The target was a DUF4286 family protein from Bacteroidota.

Target sequence: MIIYNVTVKIDNSVHDEWLEWMKEVHIPDVMATGLFIDSKICKVVVDDDDGGTYSIQYTANSMDDYNKYQKEFAAKLQEEHTTKYKDKFVAFRTIMVVSKEFKL

Starting nanobody, numbered sequentially along the chain: QGQLVESGGGLVQPGGSLRLSCADAGSLISIVGSAWYRQAPGKERELVARINKYGLITYADFVKGRFTISRDNAKSTLYLQMNSLKPEDTAMYYCARDNPEGHKPIFYWGQGTRVTVSA

Predicted structure:
Amino acid sequence: MIIYNVTVKIDNSVHDEWLEWMKEVHIPDVMATGLFIDSKICKVVVDDDDGGTYSIQYTANSMDDYNKYQKEFAAKLQEEHTTKYKDKFVAFRTIMVVSKEFKL
Amino acid sequence: QGQLVESGGGLVQPGGSLRLSCADAGSLISIVGSAWYRQAPGKERELVARINKYGLITYADFVKGRFTISRDNAKSTLYLQMNSLKPEDTAMYYCARDNPEGHKPIFYWGQGTRVTVSA
């Protein structure tokens, strides 16, 4: 199991529009590739956050699925976000391998 | 508005079928993402199906294989084939098209077509 995490700090001036677009367009489009089995978008709880910091997590079944996403789709989908919100966000990406999952 | 016009709604018995159509006078359905949403009385508008600008399709979980989204690029028309209709599918059905400029609004909406599933 792979978690592809994107942390975005979005400027307040576009926050509400960006969040609606993320939920209704961008995240669905990433999921439509079929290379991720689920996704969450979470508001990061921090003090004095002028627009908001969000973690968007995508779960892939394998590194091969993640690598296929990177090869075939990532540039196009990232460019769409960057073009739309140029100079209004910063993003940081972390690739994580699930070591163990605990459930009650 | 006058860019997107839905049709094909109506009254149908449970288990019946309807085909919804959405004509785009602006001829952008083949270029941008488009979707069907629905809104039942007292509920929020919810996604039914989406086809994005790359041709990839997403369905809401409640569809469970009963509905099929498609488009005819030559006619600039979006379709929703609805089979095995249930009373729970009763709603206004809206066509949405992505704003190619990428700003508010994020979608342009049609006026809606009513679907009623009743015995």

All structures and binding outcomes described here are computational estimates, and none has been measured.

## Round 1: Positions 54 and 102

The binder received phenylalanine in place of Tyr54 in CDR2 and proline in place of Gly102 in CDR3. Tyr54 had rested against target Lys76 and Leu77, and Gly102 had formed a backbone hydrogen bond with target Lys84. The predicted effect on binding was positive, and the variant became the reference, the design on which further substitutions were made.

Phe54 kept the tyrosine's contacts and also reached target Phe73. Pro102 lay against Lys84, whose hydrogen bond passed to binder Glu101, while binder Asn52 lost its hydrogen bond to target Asp29. A less polar ring and a stiffer loop may both have helped, but their contributions were not separated.

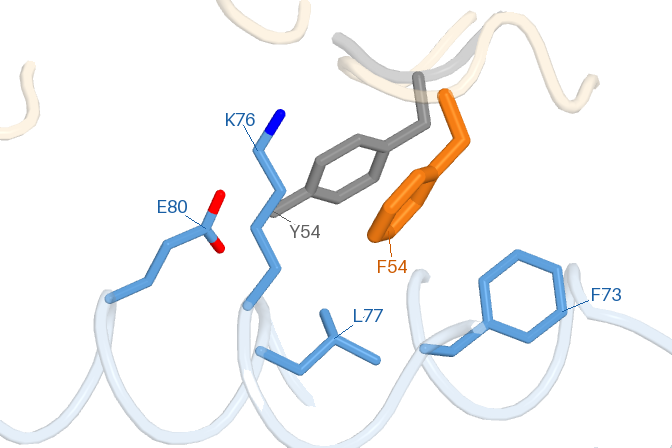
Phenylalanine (orange) in place of Tyr54 (gray), with target Phe73, Lys76, Leu77 and Glu80 in blue. These views use one predicted model apiece and draw its polar contacts as dashes; the text counts only contacts that most of the models share.

## Round 2: Position 52

Serine was put in place of Asn52, a CDR2 residue lying against target Asp29. The variant was expected to bind more tightly than the reference, and it became the new reference.

Ser52 still touched Asp29. Binder His103 gained a backbone hydrogen bond to target Glu17, and binder Asp98 no longer sat close to the like-charged Asp29, although the contacts of Phe54 with target Phe73 and Pro102 with target Lys84 lapsed. The smaller side chain may have let the binder settle more favorably.

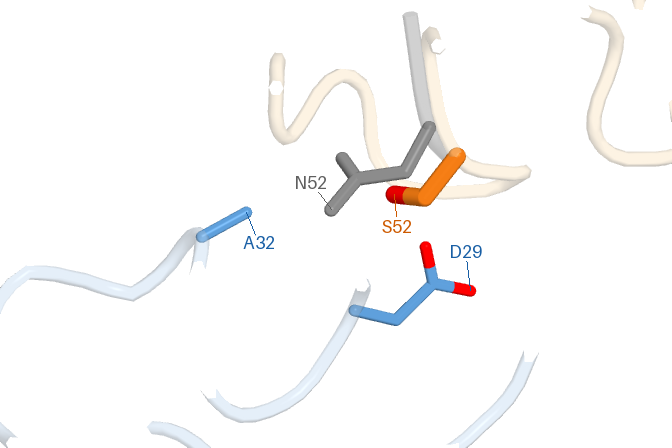
Serine in place of Asn52, with target Asp29 and Ala32.

## Round 3: Positions 52 and 106

Asparagine returned in place of Ser52, beside target Asp29, and proline went in place of Ile106, a CDR3 residue nestled against target Glu20, Trp21 and Glu24. With these substitutions, the modelled interaction was severely undermined, and the reference stood.

The binder docked differently, and neither new residue held a stable contact. The variant differed from the round 1 design only by Pro106, which implicated proline in the rearrangement, perhaps through lost hydrophobic packing or a constrained backbone.

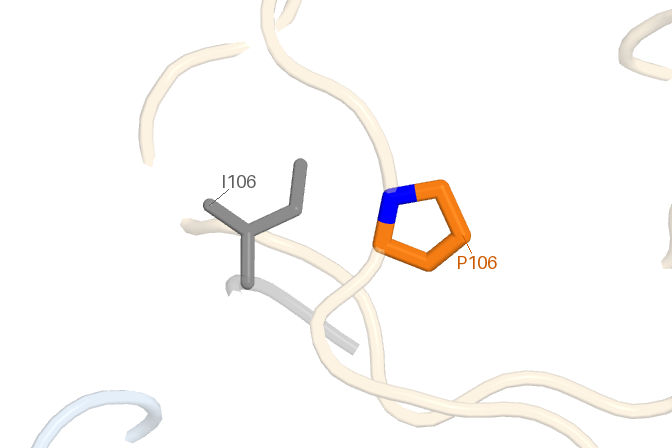
Proline in place of Ile106, with the earlier binder superimposed on the new binding arrangement.

## Round 4: Positions 50 and 107

Methionine went in place of Arg50 in CDR2, and leucine in place of Phe107 in CDR3. Arg50 had touched target Val25 and formed a salt bridge with Asp29, while Phe107 had covered target Glu24 and Val25. In short, the prediction was much worse binding, and neither substitution was kept.

No reliable complex could be modelled. Methionine cannot form a salt bridge and leucine offers less surface than an aromatic ring, so either loss could have mattered.

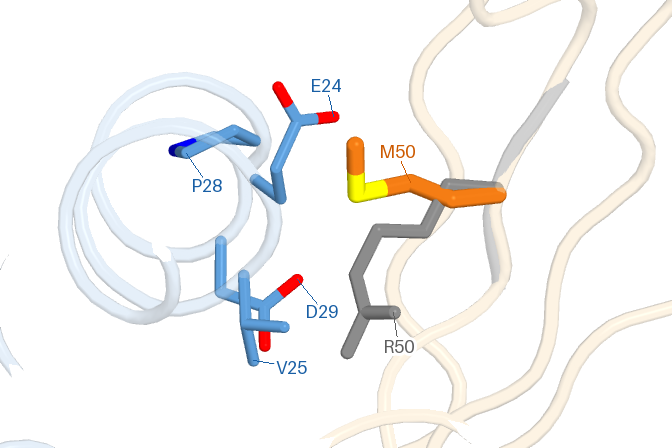
Methionine in place of Arg50, overlaid on the earlier complex, with target Glu24, Val25, Pro28 and Asp29.

## Round 5: Position 103

Isoleucine was tried in place of His103 in CDR3, which had touched target Ser13 and made a backbone hydrogen bond to Glu17. The substitution was computed to be strongly affinity-reducing and was discarded.

Ile103 only grazed Glu17, and closer contact between binder Lys104 and that glutamate did not compensate. A nonpolar side chain branching near the backbone probably fitted this polar edge poorly and disturbed the hydrogen bond.

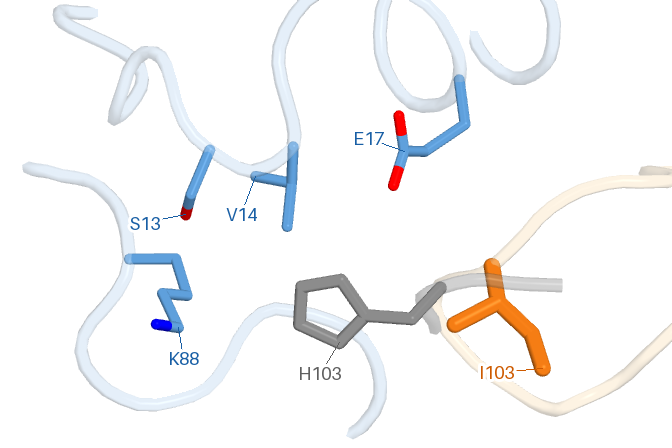
Isoleucine in place of His103, with target Ser13, Val14, Glu17 and Lys88.

## Round 6: Position 99

Aspartate went in place of Asn99, a CDR3 residue joined to target Lys84 by a backbone hydrogen bond. The predicted effect on binding was negative, so asparagine stayed.

That bond survived, but binder Asp98 now lay near target Glu80, and binder His103 lost its hydrogen bond to target Glu17. An extra negative charge may have shifted a loop that already faced acidic residues.

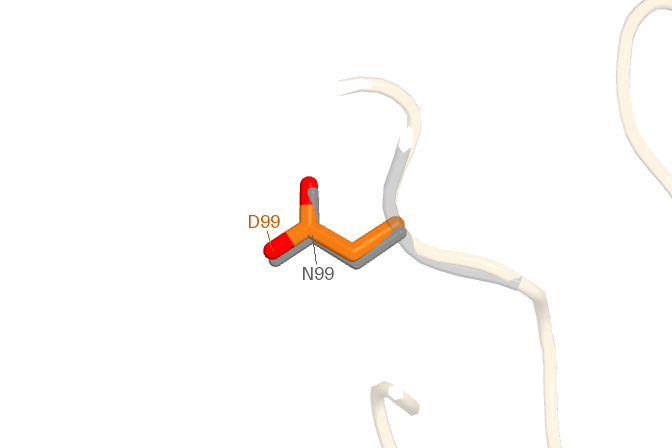
Aspartate in place of binder Asn99.

## Round 7: Positions 50 and 104

This variant had histidine in place of Arg50, the partner of target Val25 and Asp29, and asparagine in place of Lys104, a CDR3 residue that only brushed target Glu17. It was expected to bind far more weakly than the reference and was set aside.

The binder could not be placed with confidence. Histidine is shorter than arginine and mostly uncharged, so loss of the salt bridge was a plausible cause, as in round 4, although Arg50 was never changed alone.

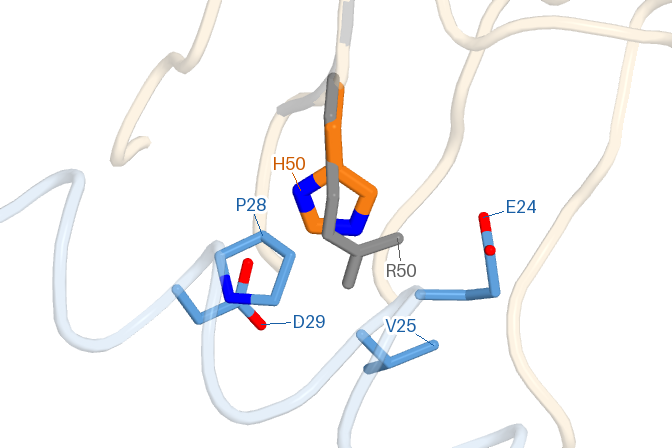
Histidine in place of Arg50, overlaid on the earlier complex, with target Glu24, Val25, Pro28 and Asp29.

## Round 8: Positions 98 and 107

CDR3 received glutamate in place of Asp98 and histidine in place of Phe107. Both original residues had touched target Val25, and Phe107 also met Glu24. Owing to this pair, the predicted interaction was greatly weakened, and the reference was retained.

Glu98 still touched Val25 but approached target Asp29 and Glu80, while His107 scarcely reached Glu24. The hydrogen bond from framework Tyr37 to Glu24 disappeared, as did packing by binder Arg50 and Ser52. Charge repulsion and poorer hydrophobic cover probably both contributed.

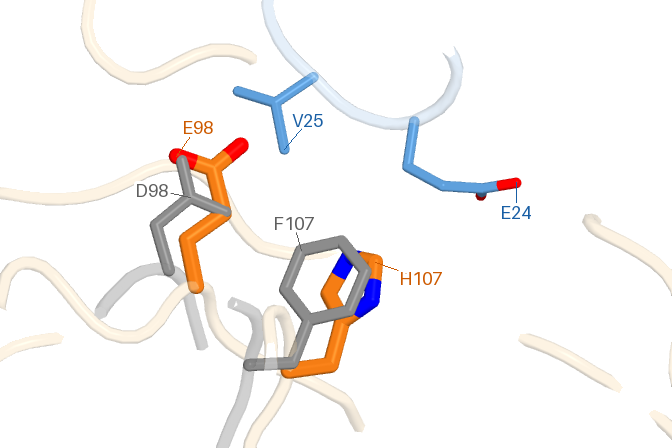
Glutamate in place of Asp98 and histidine in place of Phe107, with target Glu24 and Val25.

## Round 9: Positions 103 and 106

Tyrosine went in place of His103, which had contacted target Ser13 and Glu17, and alanine in place of Ile106, which had contacted target Glu20, Trp21 and Glu24. Put briefly, worse binding was predicted, and the pair was dropped.

Tyr103 lay instead against target Val14, Tyr85 and Lys88. Ala106 no longer reached Glu24, and binder Asp98 came close to target Asp29. The new aromatic contacts apparently did not repay these costs.

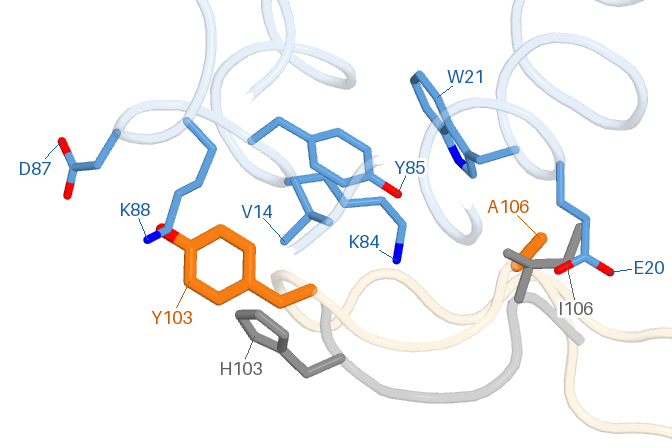
Tyrosine in place of His103 and alanine in place of Ile106, with target Val14, Glu20, Trp21, Lys84, Tyr85, Asp87 and Lys88.

## Round 10: Position 52

Arginine was put in place of Ser52, next to target Asp29. The prediction classed it as sharply affinity-reducing, and serine remained.

No dependable binding arrangement emerged, so contacts could not explain the result. Although arginine complements aspartate in charge, Asp29 was already paired with binder Arg50, and there may have been no room for another long cation.

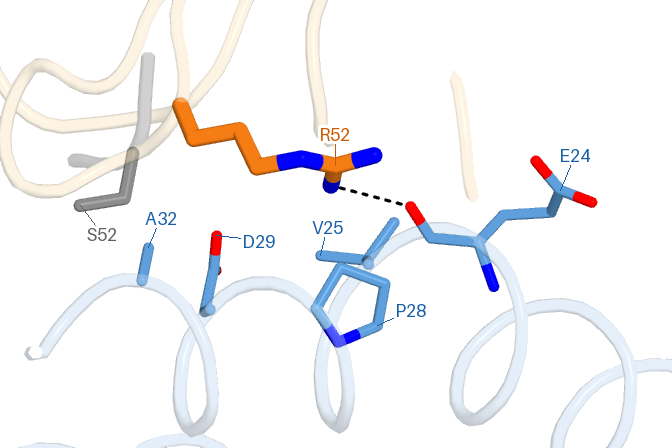
Arginine in place of Ser52, with target Glu24, Val25, Pro28, Asp29 and Ala32.

## Round 11: Positions 54 and 106

Tyrosine returned in place of Phe54, which lay along target Lys76, Leu77 and Glu80. Proline went in place of Ile106, beside target Glu20, Trp21 and Glu24. The computed effect on binding was strongly negative, leaving the reference unchanged.

The binder sat differently, with Tyr54 hydrogen-bonded to target Lys68 and Pro106 lacking a lasting contact. The resemblance to round 3 suggested proline as a cause, without excluding a cost from tyrosine.

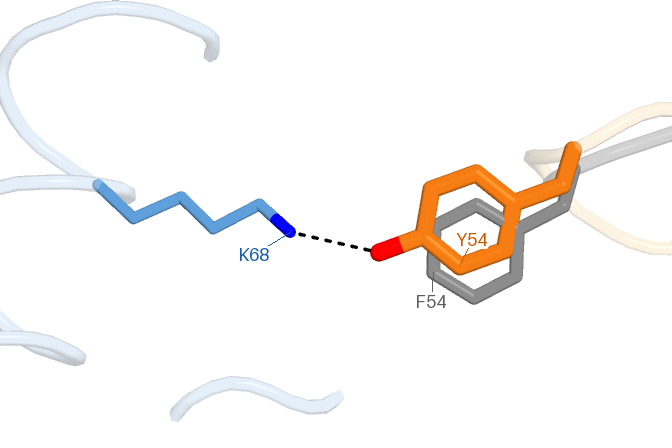
Tyrosine in place of Phe54, with target Lys68 and the earlier binder superimposed on the new arrangement.

## Round 12: Positions 54 and 56

Tyrosine in place of Phe54 was next combined with isoleucine in place of Leu56, also in CDR2. Phe54 had touched target Lys76, Leu77 and Glu80, and Leu56 had touched target Ala32, Thr33 and Phe73. The variant was expected to bind much more weakly than the reference and was not kept.

Tyr54 stayed against Lys76 and hydrogen-bonded to its backbone, but left Leu77 and Glu80. Ile56 kept the leucine's partners, and binder Asp98 drew near Glu80. The hydroxyl may have drawn the ring off its hydrophobic seat, though isoleucine's different shape could also have mattered.

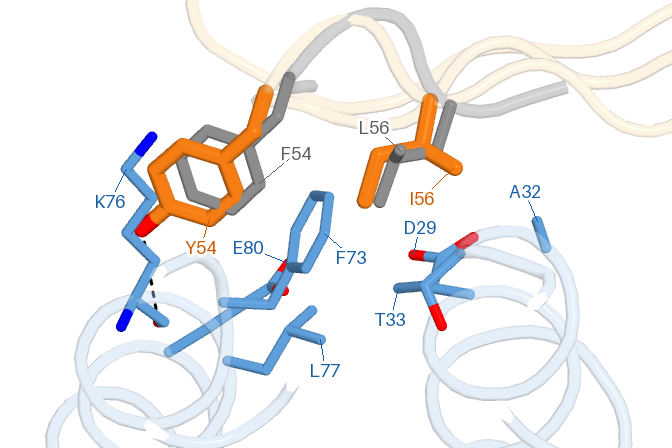
Isoleucine in place of Leu56 and tyrosine in place of Phe54, with target Asp29, Ala32, Thr33, Phe73, Lys76, Leu77 and Glu80.

## Round 13: Position 98

Phenylalanine was tried in place of Asp98, which rested on target Val25. Through this substitution, the modelled interaction was badly undermined, and aspartate was retained.

The variant had no trustworthy placement on the target. Removing an acid near acidic residues might have seemed helpful, but the ring was perhaps too bulky, a reading consistent with the longer glutamate of round 8.

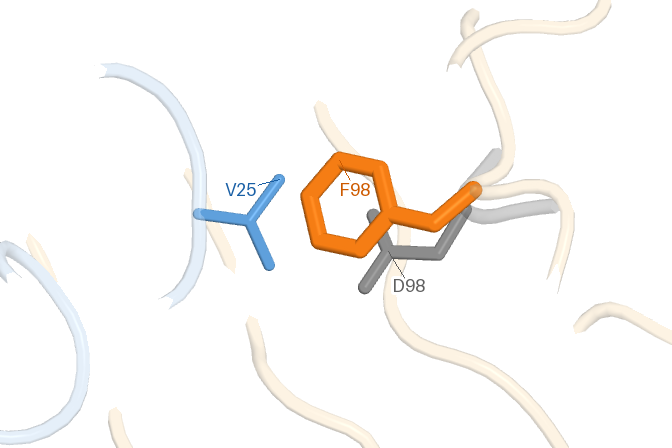
Phenylalanine in place of Asp98, with target Val25.

## Round 14: Positions 103 and 106

Glycine went in place of His103, the neighbor of target Ser13 and Glu17, and alanine in place of Ile106, the neighbor of target Glu20, Trp21 and Glu24. In brief, far worse binding was predicted, and the reference stood.

The binder shifted, and neither new residue engaged the target consistently. In CDR2, Ser52 parted from target Asp29 and Phe54 from target Leu77. Trimming both side chains probably loosened CDR3 enough to unsettle the wider interface.

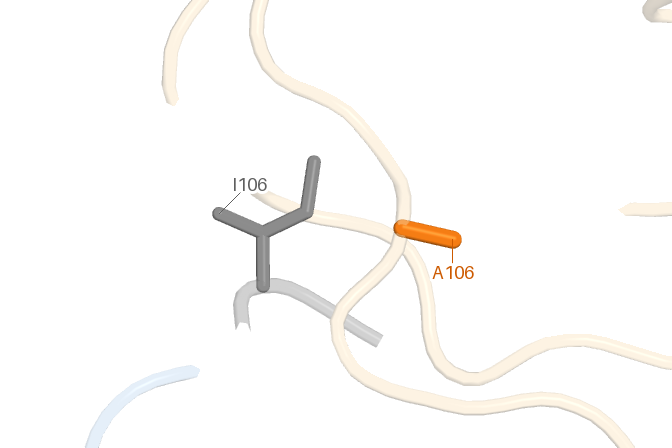
Alanine in place of Ile106, with the earlier binder superimposed on the new arrangement.

## Round 15: Positions 55 and 104

Aspartate went in place of Gly55 in CDR2, which had no persistent target contact, and glycine in place of Lys104, which only skimmed target Glu17. The pair was computed to be affinity-enhancing, and the variant became the reference.

Asp55 made no regular contact and Gly104 remained marginal, but binder Pro102 now rested against target Tyr85. Glycine may have let the loop adjust, though the direct contacts did not explain the gain and neither substitution was tested alone.

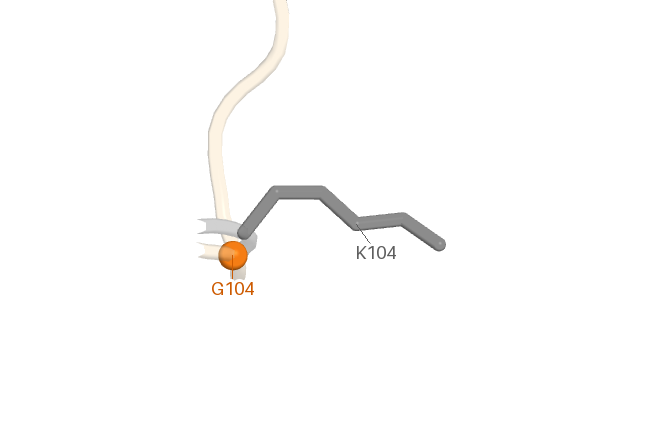
Glycine in place of binder Lys104.

## Round 16: Positions 103 and 106

The new reference received glycine in place of His103 and alanine in place of Ile106. His103 had made a backbone hydrogen bond to target Glu17, and Ile106 had spanned target Glu20, Trp21 and Glu24. The predicted effect on binding was strongly negative, and both were rejected.

Gly103 preserved the hydrogen bond, and Ala106 added a backbone hydrogen bond to Glu20. However, Ala106 fell short of Glu24, and binder Pro102 left target Tyr85. Backbone bonding apparently could not replace side-chain packing and loop support.

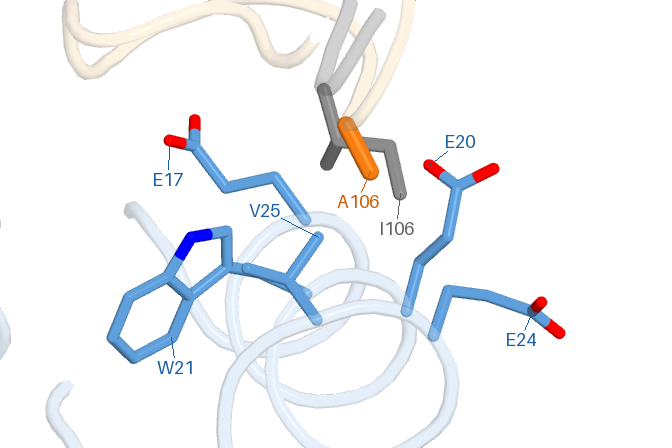
Alanine in place of Ile106, with target Glu17, Glu20, Trp21, Glu24 and Val25.

## Round 17: Positions 103 and 106

Tyrosine went in place of His103, bonded to target Glu17, and alanine in place of Ile106, set against target Glu20, Trp21 and Glu24. The variant was expected to bind far more weakly than the reference and was not adopted.

Tyr103 again met target Val14, Tyr85 and Lys88, while binder Gly104 took over the backbone hydrogen bond to Glu17. As in round 16, Ala106 missed Glu24 and binder Pro102 lost Tyr85, so these shared losses may have mattered in both.

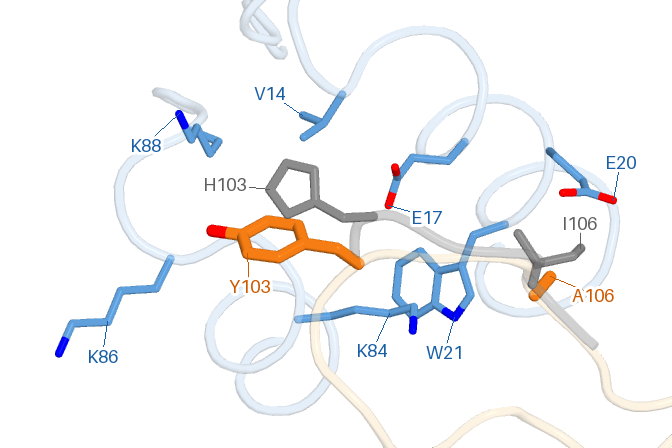
Tyrosine in place of His103 and alanine in place of Ile106, with target Val14, Glu17, Glu20, Trp21, Lys84, Lys86 and Lys88.

## What the predictions favored

The round 15 variant ranked highest, with a confidently modelled interface and far better predicted binding than the start. It carried the substitutions to Ser52, Phe54, Asp55, Pro102 and Gly104.

Final sequence: QGQLVESGGGLVQPGGSLRLSCADAGSLISIVGSAWYRQAPGKERELVARISKFDLITYADFVKGRFTISRDNAKSTLYLQMNSLKPEDTAMYYCARDNPEPHGPIFYWGQGTRVTVSA

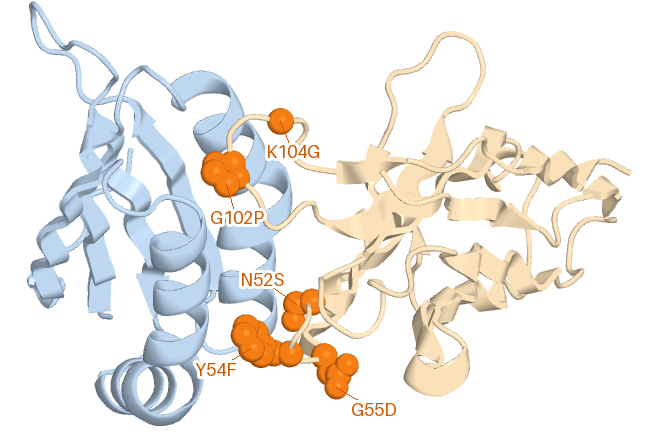
The final complex, with the target pale blue, the binder pale orange and the side chains that differ from the start as orange spheres.

The predictions favored hydrophobic side chains laid along the target's helices: binder Ile106 and Phe107 over target Glu20, Trp21, Glu24 and Val25, Phe54 against target Lys76 and Leu77, and Leu56 against target Ala32, Thr33 and Phe73. Polar contacts complemented this packing, with binder Arg50 pairing with Asp29 and binder Tyr37 hydrogen-bonding to Glu24. In CDR3, Asn99 and Glu101 made backbone hydrogen bonds to target Lys84, His103 made one to target Glu17, and Pro102 rested on target Tyr85.

Single substitutions gave the clearest guidance, favoring a small serine at binder position 52, aspartate over a bulky ring at 98, neutral asparagine over an acid at 99, and histidine over isoleucine at 103. Paired substitutions argued, less directly, against proline or alanine at 106, tyrosine at 54, and giving up Arg50 or Phe107. The predictions also tended to disfavor bringing binder acids near target Asp29 and Glu80, or trading established packing for a new hydrogen bond.